# Engineering a nanobody against an NTF2 family protein

The target is a nuclear transport factor 2 (NTF2) family protein from a Chloroflexota bacterium, possibly a single domain of it.

Target sequence: MTATTALLEAADQFAQDLISNNIAGLMPVFTPVGIGQAMALQAQPDSAEGSESFEIEDQGDNLLHITFRGPESAGGDGTIFTQWVEVEGLWKVDAIGRVE

Starting nanobody (VHH) sequence: QVQLQESGGGLVQAGGSLRLSCAASGRIFSDEIMAWFRQTPGKEREFVAAIDLPLGRTLYADSVKGRLTISRGNAKNTVSLQMNVLKPDDTAVYYCAALEDVDNKATVYWGQGTQVTVSS

In silico complex, binder last:
């Protein structure tokens, strides 16, 4: 299934919050499973730190890849996957990790 | 350097209660999330509960909802985990964790853990 506009808007805000290290904004976006995986990653992929931009690629079934780009980013290694679920009308990240 | 210190672990009978506490020392934080994880031998750490200290918003794993409660502690930068109706399956090392923005990098700090053992 193709991601809805609402999901893409949520993912856009999520990526912006990762770039700006808006920890307070990030917490409510995760489910319990998602926040556990995010904290196990030892914070964020290094590519989000210092990034200028990002690209979201819809993988279907509410799975989105987010690639971060900055002055020193090489691509590839700066891509995370995010699996999204809708909880009480709000989109939440239920799984997160690096794409290798 | 942030240091996390857990306390309150121990041995308790099934159906009993324990209250864990975690205190963060070091830099003062304005956007701190604190959490509890637990780990049994041979498994990955499992998320238990988290709290957004500035706003008081909480999040719980489904396996503990209604039995465990995370709250702000009495002291600044302290959280508690009230554990009720404990089951043998709750036996684990409980780790306090803090997620912080350090020099524009989200950083996770872990405590050393406190053992909780629930006997049948």
């Amino acid at each position: 299934m193709t991601a809805t506009t609402a999901l893409l808007e949520a993912a856009d805000q999520f990526a912006q919050d990762l770039i700006s290290n808006n920890i307070a904004g990030l917490m409510p976006v995760f489910t319990p499973v998602g926040i556990g995986q995010a904290m196990a990653l030892q914070a964020q992929p290094d590519s989000a730190e210092g990034s200028e931009s990002f690209e979201i690629e819809d993988q279907g079934d509410n799975l989105l890849h987010i690639t971060f780009r900055g002055p020193e980013s090489a691509g590839g290694d700066g891509t995370i996957f995010t699996q999204w679920v809708e909880v009480e009308g709000l989109w939440k990240v239920d799984a997160i990790g690096r794409v290798e | 350097q942030v240091q996390l210190q857990e306390s309150g672990g121990g041995l308790v009978q099934a159906g009993g209660s324990l209250r864990l506490s975690c205190a963060a020392s070091g830099r003062i934080f304005s956007d701190e999330i604190m959490a509890w994880f637990r780990q049994t031998p041979g498994k990955e750490r499992e998320f238990v509960a988290a709290i957004d200290l500035p706003l008081g918003r909480t999040l719980y794993a489904d396996s503990v909802k209604g039995r465990l409660t995370i709250s702000r502690g009495n002291a600044k930068n302290t959280v508690s985990l009230q554990m009720n109706v404990l089951k043998p399956d709750d036996t684990a090392v409980y780790y306090c964790a803090a997620l912080e923005d350090v020099d524009n990098k989200a950083t996770v700090y872990w405590g050393q853990g406190t053992q909780v053992t629930v006997s049948s």

Residues are numbered sequentially along each chain, without an antibody numbering scheme. Every structure and binding outcome described here is computed rather than measured.

The site on the target is a largely nonpolar helical surface that includes I23, A24, M27, P28, P32, I35, G36 and M39, with the polar loop residues N21, Q42 and E49 nearby. The nanobody meets it with all three CDR loops and with two framework phenylalanines: its F37 lies against target G36 and M39, and its F47 against target P32 and I35. Each mutant is built on, and compared with, the running best, which is initially the starting design.

## L99F

The L99F mutation is predicted to hurt binding. Binder L99, in CDR3, rests against target I23. With phenylalanine in its place, the complex can no longer be modelled with confidence. Both side chains are hydrophobic, so the likely difficulty is shape: a broad, rigid ring may not fit where leucine does.

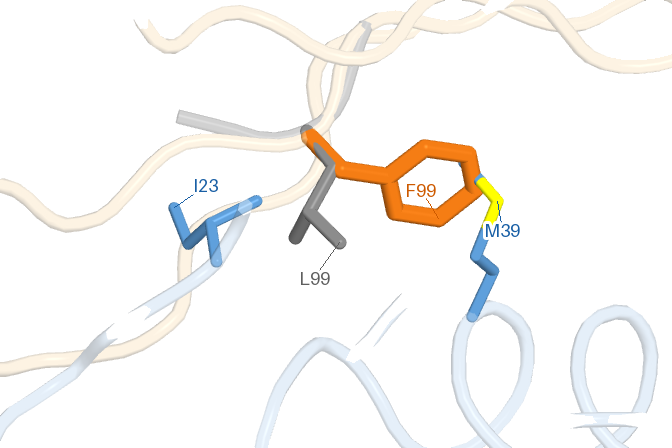
L99F overlaid on the earlier design's pose near target I23 and M39, with the old side chain in gray, the new one in orange and target residues in blue. Throughout, dashed lines are the polar contacts of just the one model drawn; the description keeps to bonds found in a majority of the models.

## L99I

On the computed evidence, L99I is a loss for binding. The contact between binder L99 and target I23 again gives way to an uncertain docking. Isoleucine has the same volume as leucine but branches closer to the backbone. Together with L99F, this suggests that the position needs leucine's particular shape. L99 stays.

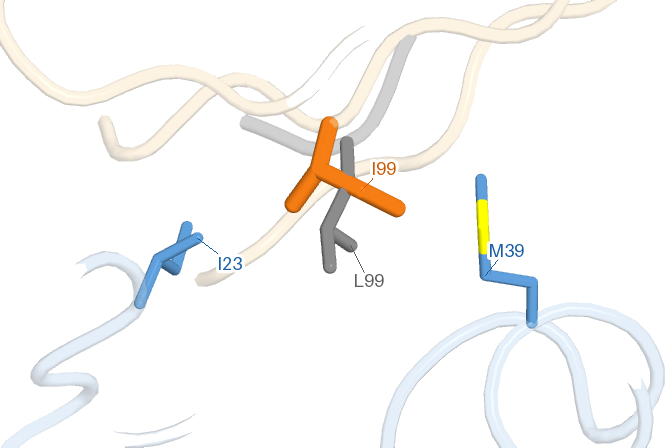
L99I overlaid on the earlier design's pose, with target I23 and M39.

## D31S + L59N

Binding is evaluated for D31S + L59N, and the pair is predicted to weaken it. Binder D31, in CDR1, only grazes target I23 and A24, whereas L59, in CDR2, covers target P32 and I35. The mutant has no reliable placement. A polar amide is a poor partner for those hydrocarbon side chains, which makes L59N the likelier cause, but the two effects cannot be separated here.

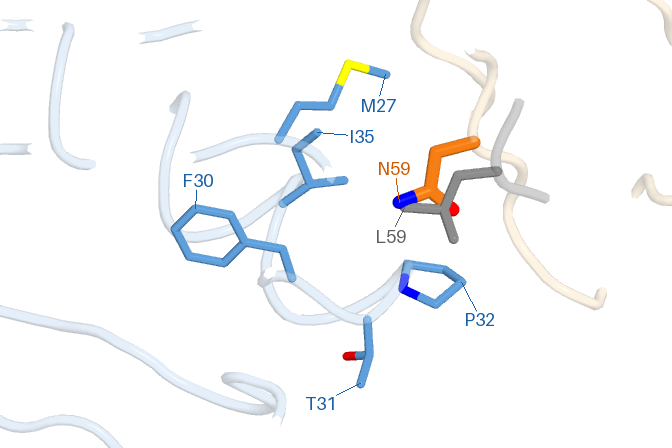
L59N with target M27, F30, T31, P32 and I35.

## R57A

After R57A, the binder is expected to hold the target more loosely than the running best does. Binder R57, in CDR2, hydrogen-bonds to the backbone of target A24 and lies along P28. Alanine can neither donate that bond nor reach as far, and the modelled pose becomes doubtful. This mutant alone does not reveal which interaction matters.

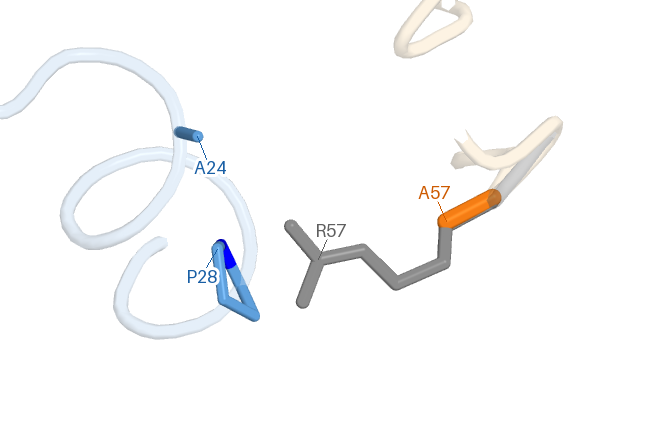
R57A overlaid on the earlier design's pose, with target A24 and P28.

## N104G + V108T

With N104G + V108T installed, the nanobody is predicted to be a superior binder. Both positions lie in CDR3. Binder N104 only skims target N21 and E49, while G104 forms a backbone hydrogen bond to N21, perhaps because glycine lets the loop bend more freely. Binder T108 keeps the contact that valine makes with target M39 and adds a hydrogen bond to its backbone, as suits a side chain of similar shape bearing a hydroxyl.

Either mutation could account for the gain. Both are carried forward in the new running best.

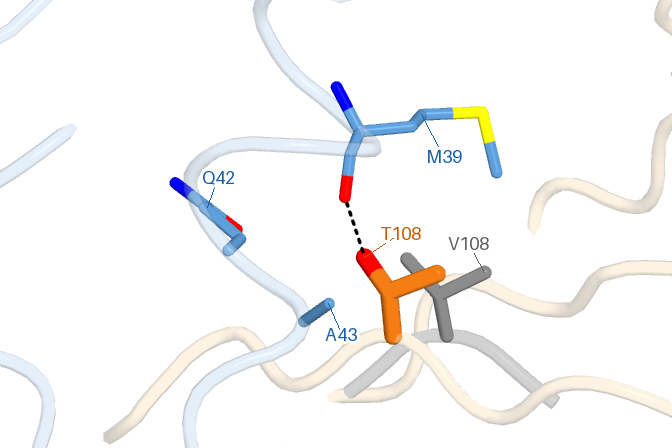
V108T with target M39, Q42 and A43.

## I33T

The binder bearing I33T falls far short of the running best in predicted binding. Binder I33, in CDR1, sits against target I23 and M27, and with threonine there no trustworthy pose emerges. Threonine is shorter and brings a hydroxyl to a nonpolar patch, so it probably both weakens the packing and buries a polar group without a partner.

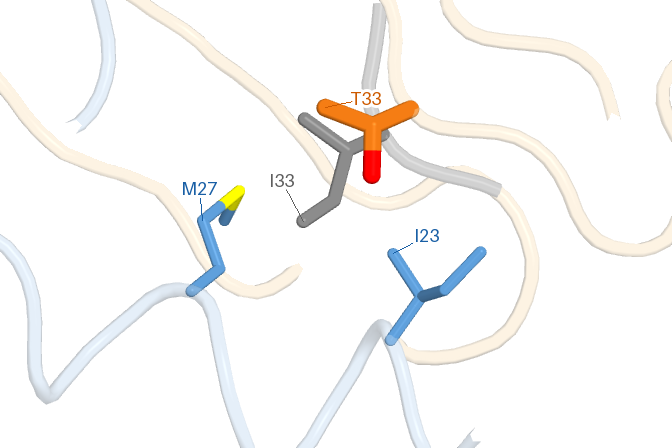
I33T with target I23 and M27.

## R57Y

The R57Y mutation seems not to matter for predicted binding. Tyrosine gives up the hydrogen bond from binder R57 to target A24 but still leans on P28, and binder L59 gains contact with target M27. Since alanine is not tolerated here, the likely requirement is a side chain large enough to reach target P28. The running best keeps R57.

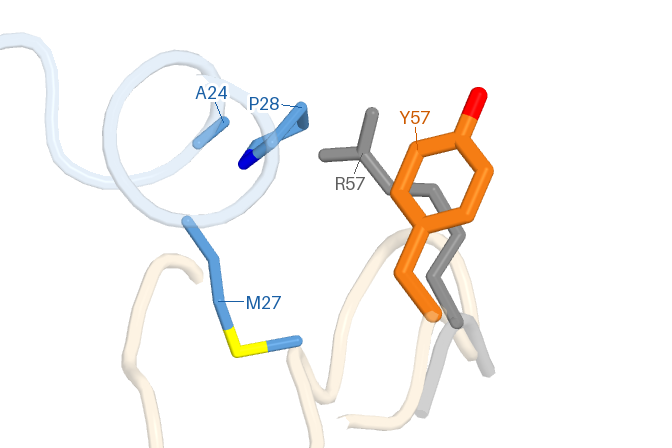
R57Y with target A24, M27 and P28.

## I33L

Judged by the models, I33L makes little difference to binding. Binder L33 keeps the contacts with target I23 and M27 and also reaches M39. Elsewhere, binder W110 meets target A40, while binder D52 parts from target M27. Position 33 appears to need hydrophobic bulk, which leucine supplies and threonine does not. With no clear gain, I33 stays.

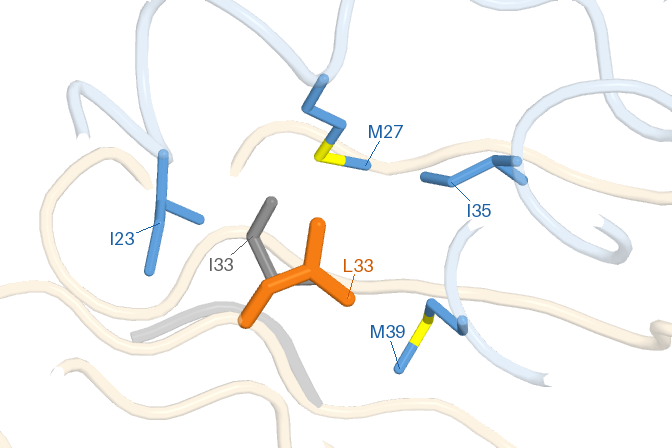
I33L with target I23, M27, I35 and M39.

## A50P + L59Q

When A50P + L59Q is evaluated, predicted binding drops sharply. In CDR2, binder A50 makes only slight contact with target M27, and L59 covers target P32 and I35. The mutant cannot be placed reliably. Proline may distort the binder's backbone, and glutamine puts a polar group against a nonpolar surface. Either or both could be responsible.

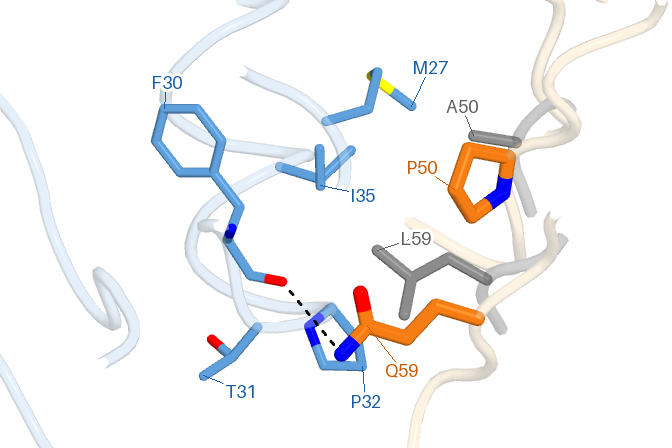
L59Q + A50P with target M27, F30, T31, P32 and I35.

## D101Y

After D101Y, the binder's modelled grip on the target is looser than that of the running best. Binder D101, in CDR3, sits against target N21. Tyrosine keeps that contact, hydrogen-bonds to N21 and also reaches target I23. These contacts do not explain the loss, and they show that a busier interface need not be a better one. D101 stays.

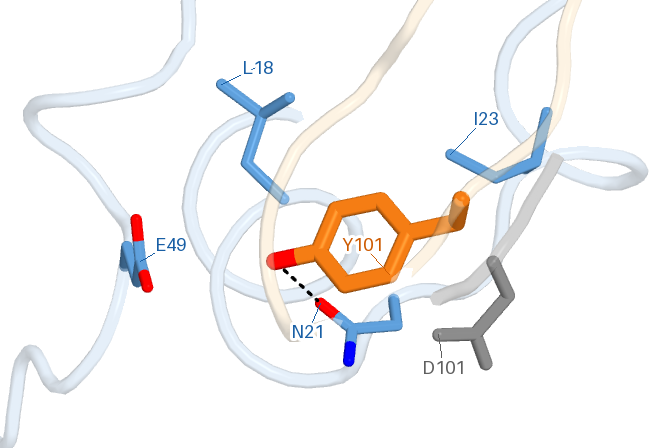
D101Y with target L18, N21, I23 and E49.

## L59D

With L59D installed, the nanobody is expected to be a far inferior binder. The contacts of binder L59 with target P32 and I35 give way to an unreliable pose, this time through a single mutation. Stripping water from a carboxylate to bury it against hydrocarbon is costly. The asparagine and glutamine mutants, although each carries a second mutation, fit the same inference: this position needs a nonpolar side chain.

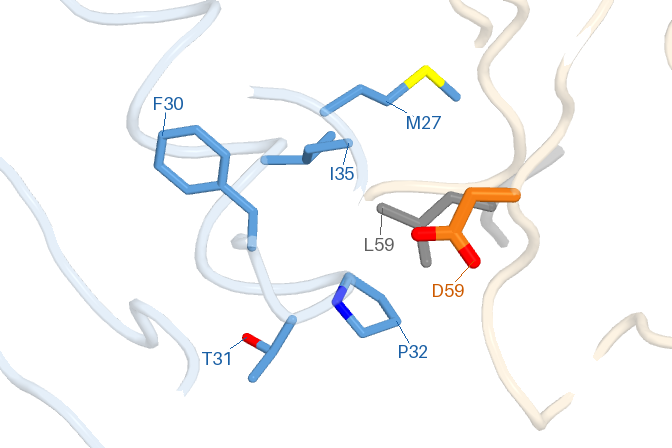
L59D with target M27, F30, T31, P32 and I35.

## T108F

In the predictions, the binder bearing T108F underperforms the running best by a wide margin. Binder T108 both touches target M39 and hydrogen-bonds to its backbone, while the phenylalanine mutant finds no convincing pose. Valine also lacks a hydroxyl yet docks in the starting design, so the ring's bulk is probably the larger problem.

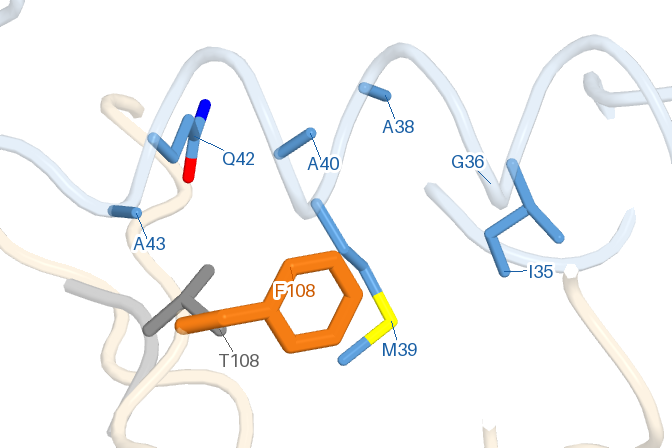
T108F overlaid on the earlier design's pose, with target I35, G36, A38, M39, A40, Q42 and A43.

## G104T

The G104T mutation appears to hurt predicted binding. The backbone hydrogen bond from binder G104 to target N21 disappears, and threonine merely brushes target E49. Binder D101 also ends up close to target E49, pairing like charges. Neither asparagine nor threonine makes the bond to N21, which suggests that it depends on a loop conformation most accessible to glycine. G104 stays.

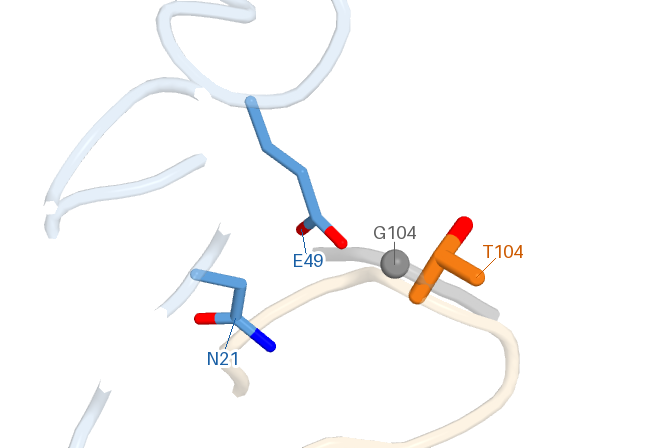
G104T with target N21 and E49.

## A106L

By the computed comparison, A106L is a large gain for binding. Binder A106, in CDR3, hardly reaches target N21 and Q42. Leucine settles against target N21 and I23, and binder L99 picks up a contact with target Q42. The longer side chain probably fills space that alanine leaves empty and shields more of target I23 from water. This mutant becomes the running best.

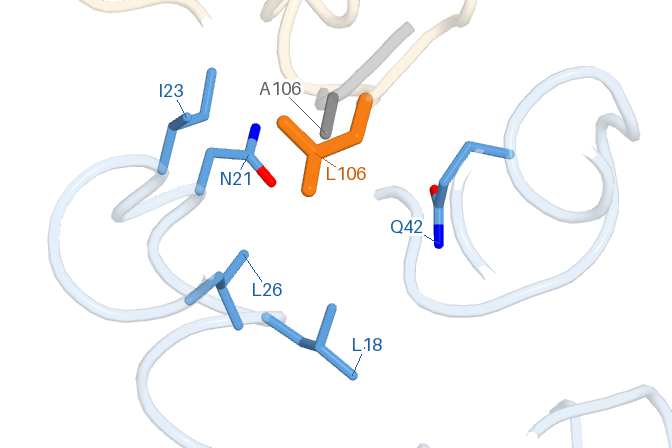
A106L with target L18, N21, I23, L26 and Q42.

## E32R

Evaluation of E32R predicts that it helps binding. At this CDR1 position, glutamate and arginine alike only graze target I23. Binder I33 gains contact with target M39, while binder L99 loses its contact with target Q42. These shifts do not clearly explain the gain. The target sequence is rich in acidic residues, so the charge reversal may improve long-range attraction, though no salt bridge appears. E32R joins the running best.

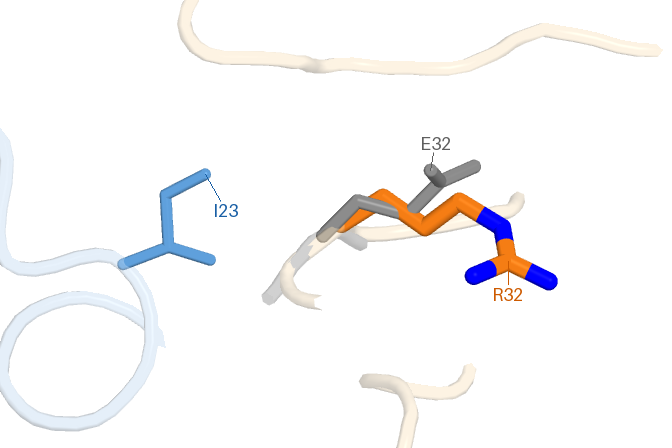
E32R with target I23.

## A50Y

After A50Y, the binder is predicted to hold the target far more loosely than the running best does. Binder A50 lightly touches target M27 and I35, and tyrosine presses against both. However, binder I33 and L59 lose contact with target I35, and binder D52 loses target M27. The ring seems to act as a wedge, making its own contacts at its neighbours' expense. A50 stays.

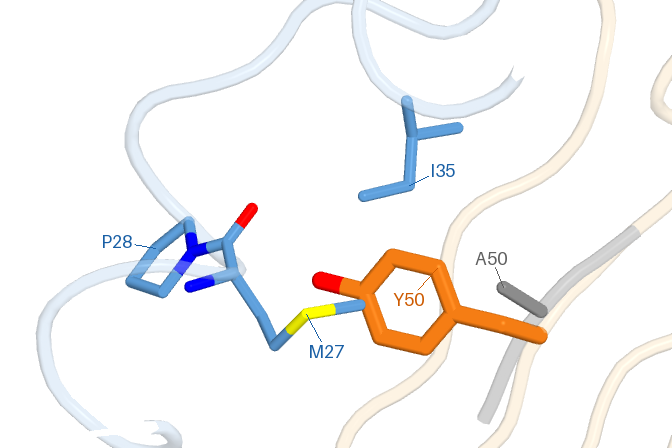
A50Y with target M27, P28 and I35.

## The resulting design

The best design overall carries E32R + N104G + A106L + V108T. Its interface is modelled with confidence, and it is predicted to bind far better than the starting nanobody.

Final sequence: QVQLQESGGGLVQAGGSLRLSCAASGRIFSDRIMAWFRQTPGKEREFVAAIDLPLGRTLYADSVKGRLTISRGNAKNTVSLQMNVLKPDDTAVYYCAALEDVDGKLTTYWGQGTQVTVSS

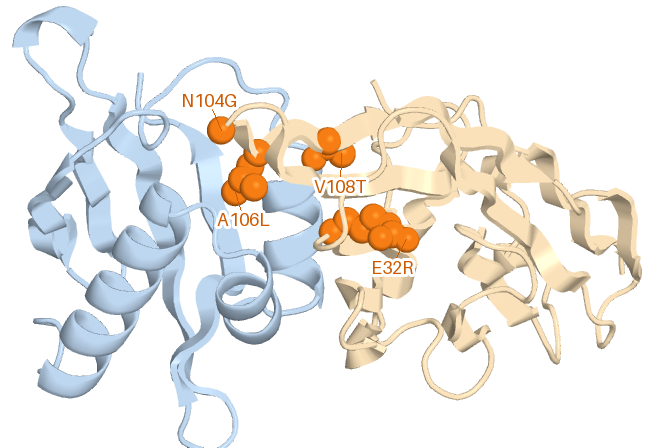
The whole final complex, with the target in pale blue, the binder in pale orange and the side chains that differ from the start as orange spheres.

## What this target wants from a binder

The predictions favor close-fitting hydrophobic cover for target I23, M27, P32, I35 and M39. On the binder, this means isoleucine or leucine at 33 and leucine at 59 and 106, with leucine also preferred at 99. Binder A35, F37 and F47 complete the nonpolar surface, and D52 touches target M27, although none of these is tested by mutation.

Around that core, the models favor a large side chain at binder position 57, arginine or tyrosine, to reach target P28. In the final model, binder D101 and the backbone of G104 hydrogen-bond to target N21, and the compact T108 bonds to the backbone of target M39. Arginine is preferred to glutamate at binder position 32, for reasons that remain uncertain.

The predictions argue against polar or charged side chains at binder positions 33 and 59, against trimming 57 to alanine, and against isoleucine at 99 or threonine at 104. They also disfavor aromatic rings at 50, 99, 101 and 108. Added bulk is predicted to pay where it appears to fill a gap, as at 106, and to cost where it displaces existing contacts, as at 50.